Edits to a nanobody against a Proteiniclasticum tail assembly chaperone

A leucine on the face of a helix, with a methionine nearby and charged side chains all around, marked the binding site on the target, a tail assembly chaperone from Proteiniclasticum. All structures and effects on binding described here were a model's estimates, and none was measured.

Target sequence: MAKVYDIVNRLKNEKPIIKLTEDRSFQVYTSKNSAILIKGIAEDKDIDEFKRIDMIIEAGLGKEALDLVNELELTIPELTIIVNAIMAAISDIELEEMEKLADEEVKKQRKK

Starting nanobody (VHH): EVQLVESGGGLVQAGGSLRLSCVASGITISNNLMAWYRQPPGNERDWVATIYKGYTAYADSVKGRFTVSRDNAKNTLYLQMNSLEPEDTATYYCWDPYDDIWGQGTLVTVSS

Computed backbone of the complex, before any changes:
Amino acid sequence: MAKVYDIVNRLKNEKPIIKLTEDRSFQVYTSKNSAILIKGIAEDKDIDEFKRIDMIIEAGLGKEALDLVNELELTIPELTIIVNAIMAAISDIELEEMEKLADEEVKKQRKK
Amino acid sequence: EVQLVESGGGLVQAGGSLRLSCVASGITISNNLMAWYRQPPGNERDWVATIYKGYTAYADSVKGRFTVSRDNAKNTLYLQMNSLEPEDTATYYCWDPYDDIWGQGTLVTVSS
């Protein structure tokens, strides 16, 4: 008799939301193809860092969210928080865990 | 209704070039984030390239050989493929992530 792995209760249909301001929140595009797109953009080291950030925010949260982010005139560390939140949402992990992984990757790049 | 129609695929020898087109109707794509994906025979669909306004990103496997561009007057997305290799054999799709609209695909076959 074949073994059945019943995962129905673990397949949640929740849409992650990122709150950018007290009044403005955006759903994250987390489908498989959106996740592949966002991760592909994040891994492209040949594009300018600010252009990569813009593309990740647009791909993950949409055009209206990117327009808002640009209006807020955020610092680089603040933009990094938003990117890490998008990456955490598509990976279904806590933001703090994503930030730890990002810090570890930066340390690896500096040693190289 | 939004439709994406790919064309320009075919049989080409290794080292050759092709230009794929994706014509959009029912929507203006001039400022939209758009992507090219490909599905090799018997494999899953993989990301190839993305364009957002004037910014582009590429998978490592095609970087330096493929160029994504768009002609706003013709409402058309292009993929210029140079130095083709047999591993580039796939059905190529354009994708509008926000409407979740795919084209029907165009087959590219690269022979040795």

Residues were numbered sequentially along each chain, not by an antibody scheme. In the starting design, the first lead, binder Y37, W47, T50 and W95 surrounded that leucine, target L37. Each variant was built on the current lead and compared with it.

1. The complex bearing L33H+Y55F was predicted to be looser than with the current lead. In CDR1, L33 had packed against target E58 and A59, while Y55 in CDR2 had rested on target K51 and M55. The edits made the first contact more polar and removed a hydroxyl from the second. The variant could not be placed reliably, and neither edit could be singled out.

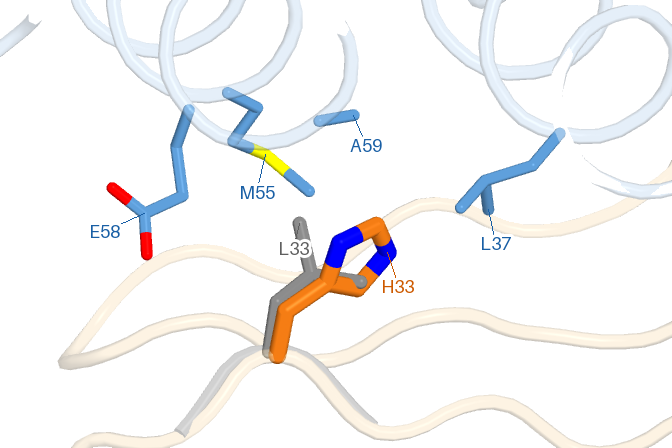
L33H laid onto the earlier design's pose near target L37, M55, E58 and A59, with the old side chain gray, the new one orange and target residues blue. Here and below, any dashes link polar atoms that lie close in one sampled model; only those that persist from model to model count as bonds in the text.

2. For T50I+Y98F, the predicted binding call was weakened relative to the current lead. T50 in CDR2 had touched target L37 and M55. Y98 in CDR3 had lain against target Y29, E58 and G62 and hydrogen-bonded to the E58 backbone. Both edits removed a hydroxyl, and losing that bond may have contributed, although the variant's pose was uncertain.

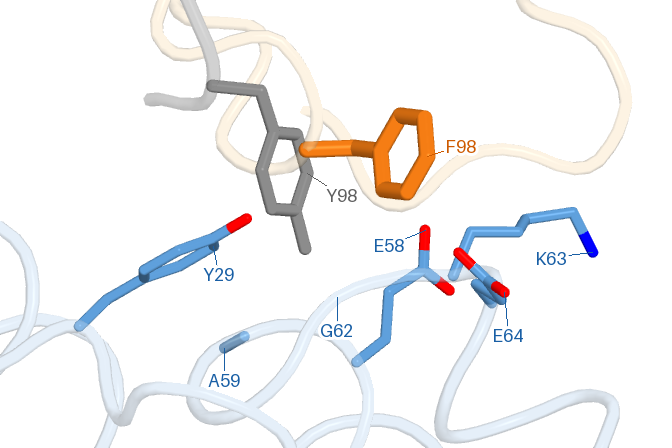
Y98F with target Y29, E58, G62 and K63.

3. The T56I+A57P variant received a computed verdict of detrimental. In CDR2, T56 had only grazed target I47 and M55, while A57 had packed against target D44 and I47. No dependable pose emerged. Proline may have distorted the backbone next to the hydrogen bond between binder Y58 and target D44, but the larger isoleucine could also have been responsible.

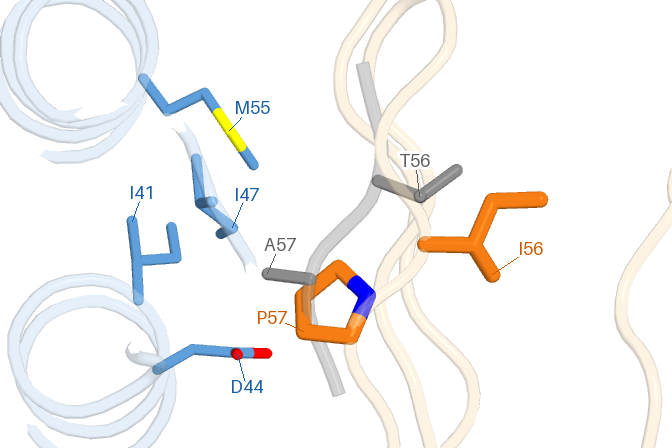
T56I+A57P with target I41, D44, I47 and M55.

4. In terms of predicted binding, K53R+Y55Q was an improvement, and it became the current lead. Neither lysine nor arginine at CDR2 position 53 held a steady contact. Q55 kept the tyrosine's contact with target K51 but not with M55. Binder N32 gained a hydrogen bond to target K63, and binder Y98 shifted from target G62 onto that lysine. The benefit may therefore have been indirect.

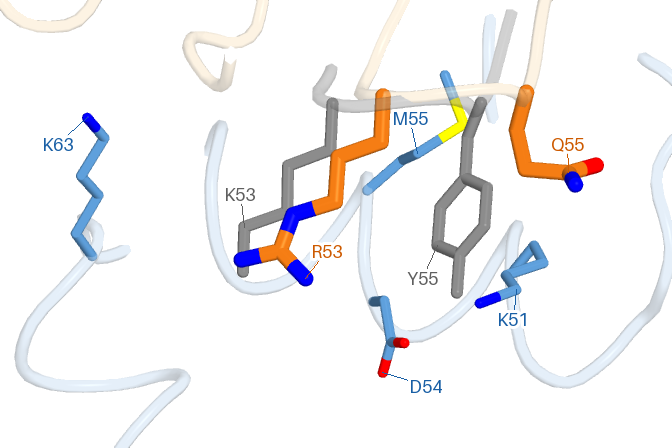
K53R+Y55Q with target K51, D54, M55 and K63.

5. In the Y58W+P97D variant, the modelled bond with the target was far weaker than in the current lead. Y58 in CDR2 had bound target D44 through its backbone, and P97 in CDR3 had packed against target L37. No pose was trustworthy. A carboxylate beside a leucine was plausibly costly, though the bulkier tryptophan could have shared the blame.

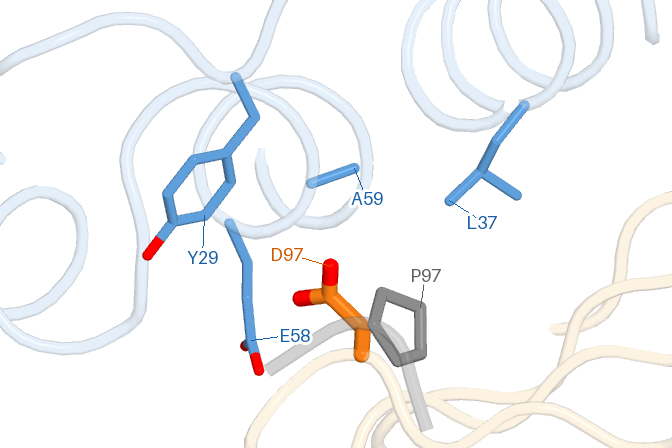
P97D laid onto the earlier design's pose, with target Y29, L37, E58 and A59.

6. The complex bearing P97L was expected to be far looser than with the current lead, and it had no reliable pose. Leucine preserved the nonpolar character of the side chain touching target L37, so hydrophobicity alone was insufficient. The compact proline ring probably also helped shape CDR3.

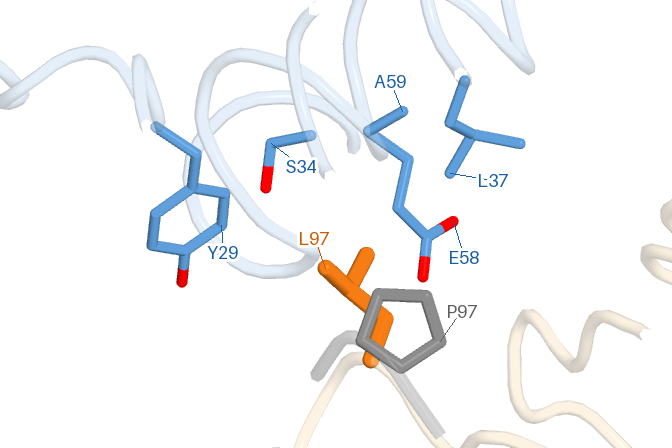
P97L with target Y29, S34, L37, E58 and A59.

7. For Q55D+P97L, the predicted binding call was essentially unchanged, and the current lead stayed. D55 retained the packing on target K51 and added a salt bridge to it, while L97 lay against target Y29 and A59 instead of L37. The framework contacts shifted: binder R45 reached target N33, and binder E44 lost its salt bridge to target K32. Compared with P97L alone, Q55D offset a large predicted loss, plausibly through the new charge pair.

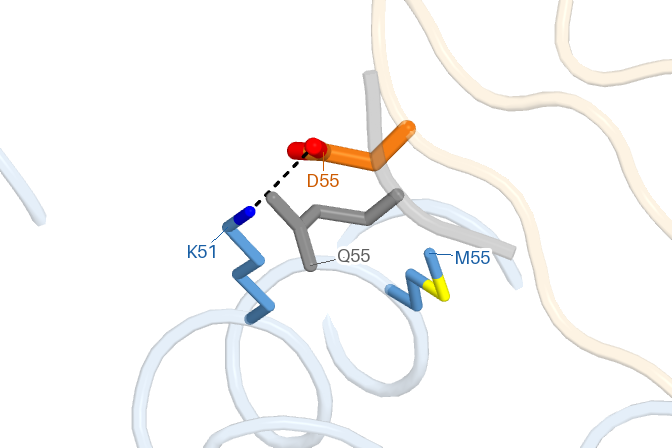
Q55D with target K51 and M55.

8. The N32R+Y98E variant received a computed verdict of beneficial and became the current lead. The contacts did not explain this. In CDR1, R32 lost the asparagine's hydrogen bond to target K63 and found no steady partner. E98 gave up the tyrosine's packing on that lysine and sat near the like-charged target E58, while binder R53 approached target K63, another like charge.

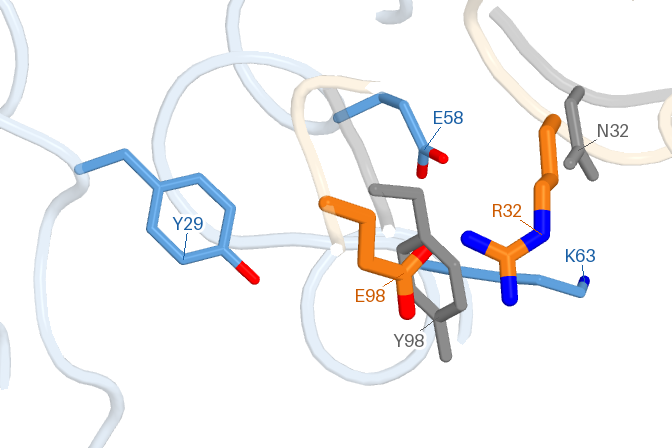
N32R+Y98E with target Y29, E58 and K63.

9. In terms of predicted binding, T50D+Y52F was a large step backward from the current lead. T50 had contacted target L37 and M55, and Y52, also in CDR2, had covered target M55, E58 and L66. The variant lacked a credible pose. Burying an aspartate against two nonpolar side chains seemed a likelier cause than losing the tyrosine hydroxyl, but the edits were not separated.

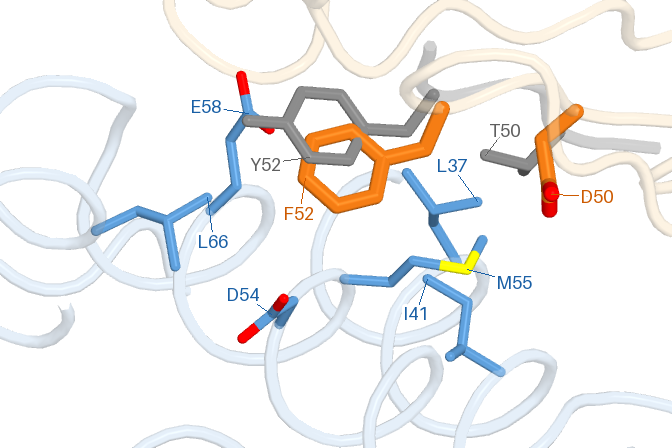
T50D+Y52F with target L37, M55, E58 and L66.

10. In the A35G+Y58L variant, the modelled bond with the target was far weaker than in the current lead. A35 in CDR1 had only brushed target L37, and the bond from Y58 to target D44 used the backbone, which leucine also offered. With no reliable pose, the contacts gave little explanation. Glycine's flexibility or the missing aromatic ring may have unsettled the nanobody's binding face.

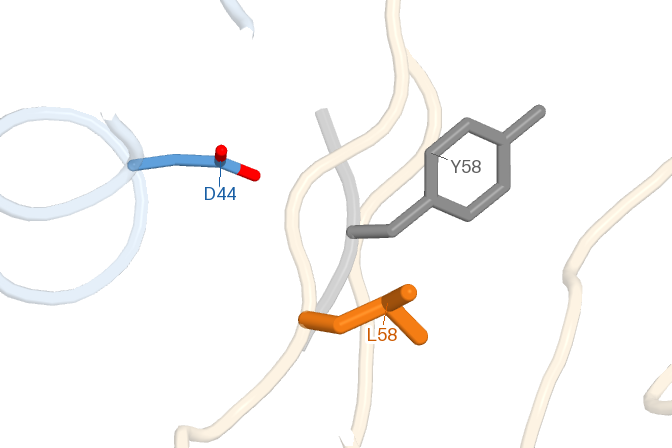
Y58L with target D44.

11. The complex bearing L33V+Q55K was predicted to be far looser than with the current lead, and its geometry was uncertain. Valine shortened the side chain that had packed on target E58 and A59. Lysine put a positive charge where Q55 had touched target K51 and M55. Repulsion from K51 would fit the earlier benefit of aspartate at this position.

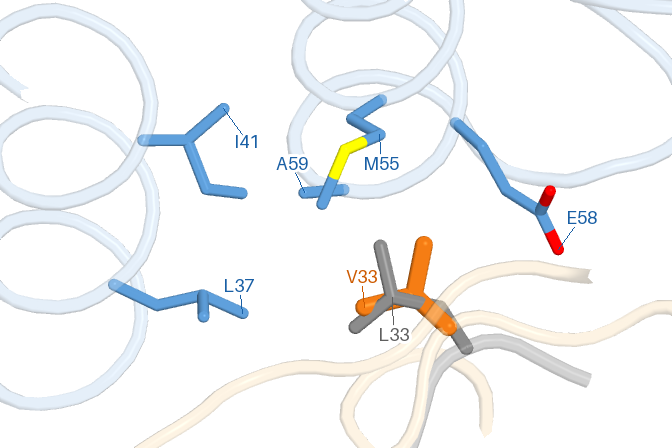
L33V with target L37, M55, E58 and A59.

12. For Y58F+E98D, the predicted binding call was about level with the current lead, which was retained. F58 kept the backbone hydrogen bond to target D44, suggesting that the tyrosine hydroxyl was dispensable. D98 added packing on target E58 and backbone-mediated hydrogen bonds with target Y29 and K63, but its charge remained near that of E58. The added contacts brought no net gain.

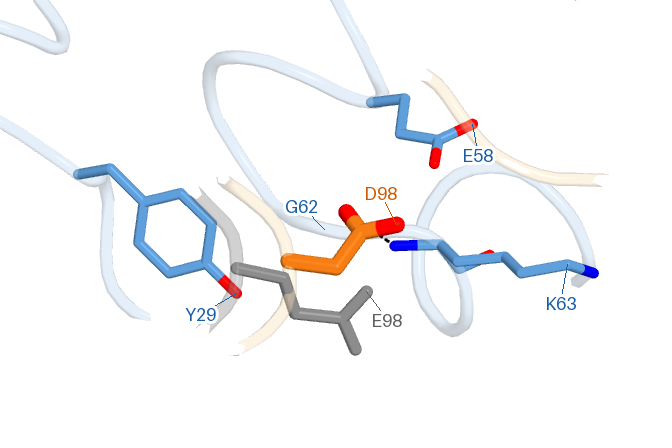
E98D with target Y29, E58, G62 and K63.

13. The R53V+P97S variant received a computed verdict of strongly detrimental. Valine removed a positive charge near target K63, which might have been expected to help, while serine replaced the proline lying on target L37. No convincing pose was found. The earlier result for P97L made the proline's removal the likelier cause.

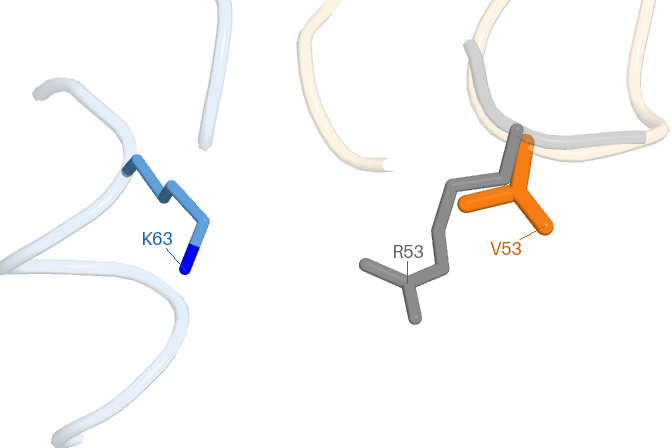
R53V with target K63.

14. In terms of predicted binding, T56V was an improvement, and it became the current lead. This CDR2 edit exchanged a hydroxyl for a methyl group. T56 had skimmed target I47 and M55, and V56 touched D44 and I47 just as lightly. Binder T50 and A57, however, gained packing on target I41. Binder Y37 traded its hydrogen bond to the target L37 backbone for packing, and binder P97 lost contact with L37. The gain probably came from this resettling of the interface.

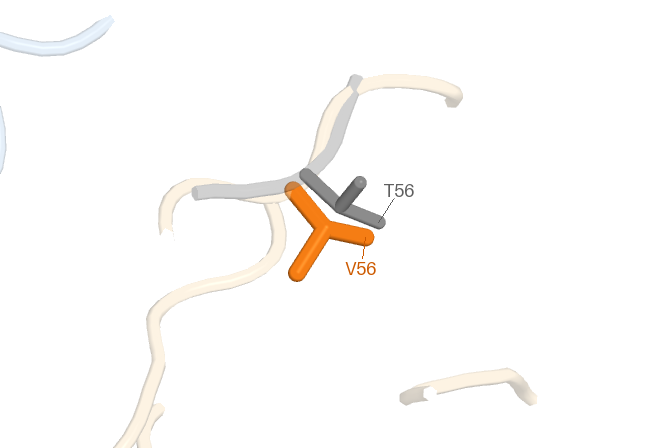
T56V, with no target residue close enough to be drawn.

15. In the R53W variant, the modelled bond with the target was about as strong as in the current lead, which was kept. Tryptophan removed the like-charge approach to target K63 but made no steady contact, and binder Y52 gained a hydrogen bond to target E58. Position 53 apparently contributed little in this background.

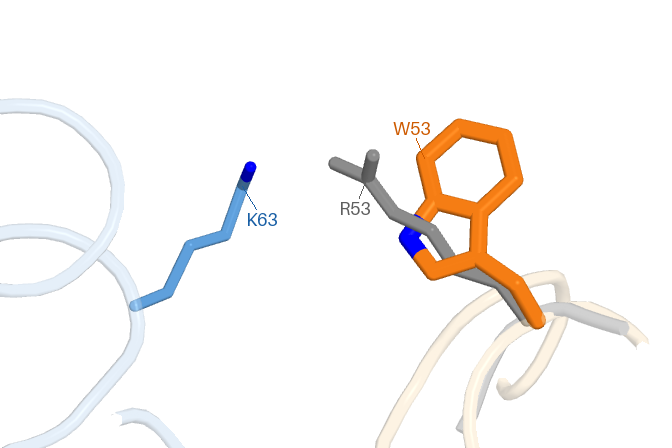
R53W with target K63.

16. The complex bearing A35M+Y58K was expected to be far looser than with the current lead. Methionine added bulk where A35 had been marginally in reach of target L37, and lysine replaced the aromatic residue whose backbone bound target D44. The variant could not be positioned with confidence. Crowding and loss of the ring were both possible causes, and the nearby acid evidently did not rescue it.

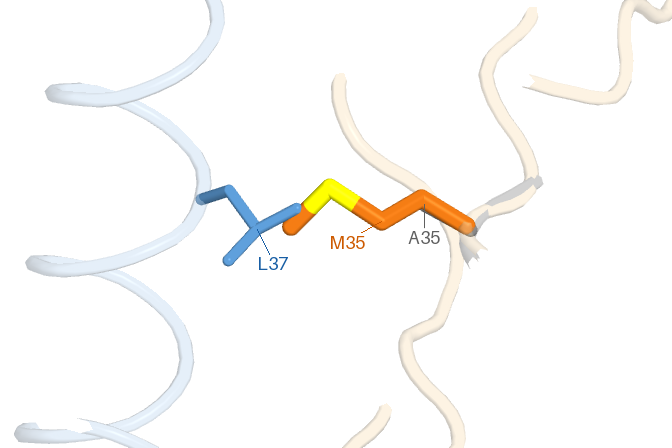
A35M laid onto the earlier design's pose, with target L37.

17. For L33V+Y52I, the predicted binding call was improved, and the variant became the current lead. V33 kept contact with target E58 but released A59. I52 took up A59, retained target M55 and E58, and left L66. Binder R53 then packed on target E58 and L66 and formed a salt bridge with E58, while binder E98 no longer sat near that acid. The smaller side chains may have made room for the arginine. Valine's acceptance here also pointed toward Q55K as the problem in variant 11, although the backgrounds differed.

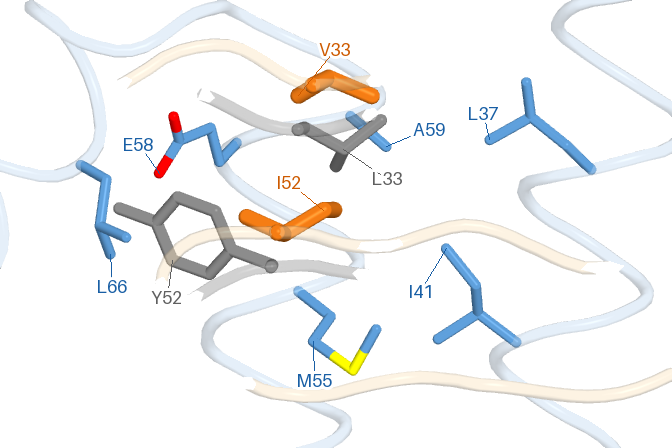
L33V+Y52I with target M55, E58, A59 and L66.

Variant 17 was the best design overall. It carried N32R+L33V+Y52I+K53R+Y55Q+T56V+Y98E and was predicted to bind far better than the starting design, with a confidently modelled interface.

Final sequence: EVQLVESGGGLVQAGGSLRLSCVASGITISNRVMAWYRQPPGNERDWVATIIRGQVAYADSVKGRFTVSRDNAKNTLYLQMNSLEPEDTATYYCWDPEDDIWGQGTLVTVSS

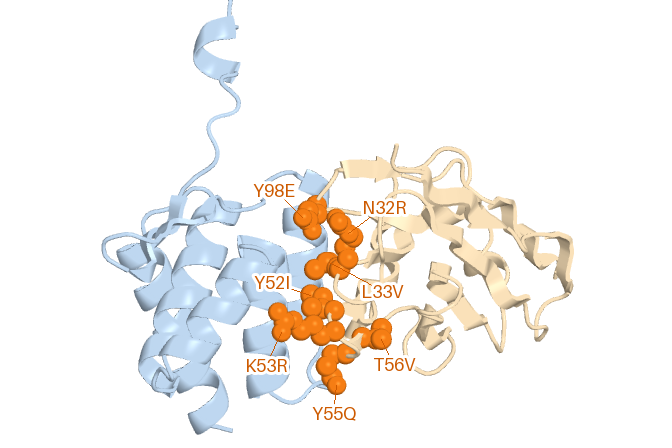
The final complex, with the target pale blue, the binder pale orange and side chains that differ from the start as orange spheres.

The predictions favored a nonpolar core edged with complementary charges. Binder W47 and W95 covered target L37, while Y37, W95 and W102 met target N33. These residues were never edited, so their importance was inferred from contacts. Compact aliphatic residues at binder positions 33 and 52 together suited the patch at target M55, E58 and A59, with R53 pairing with target E58 and D67. At the edges, binder E44 paired with target K32, and binder K63 with target D44 and D46.

The predictions also favored valine at binder position 56, glutamine or possibly aspartate at 55, and tyrosine or phenylalanine at 58. Keeping T50, A35, A57 and P97 appeared safest. The main things to avoid were a charge against target L37, a lysine facing target K51, and uncompensated loss of P97, although only the last was tested as a single edit.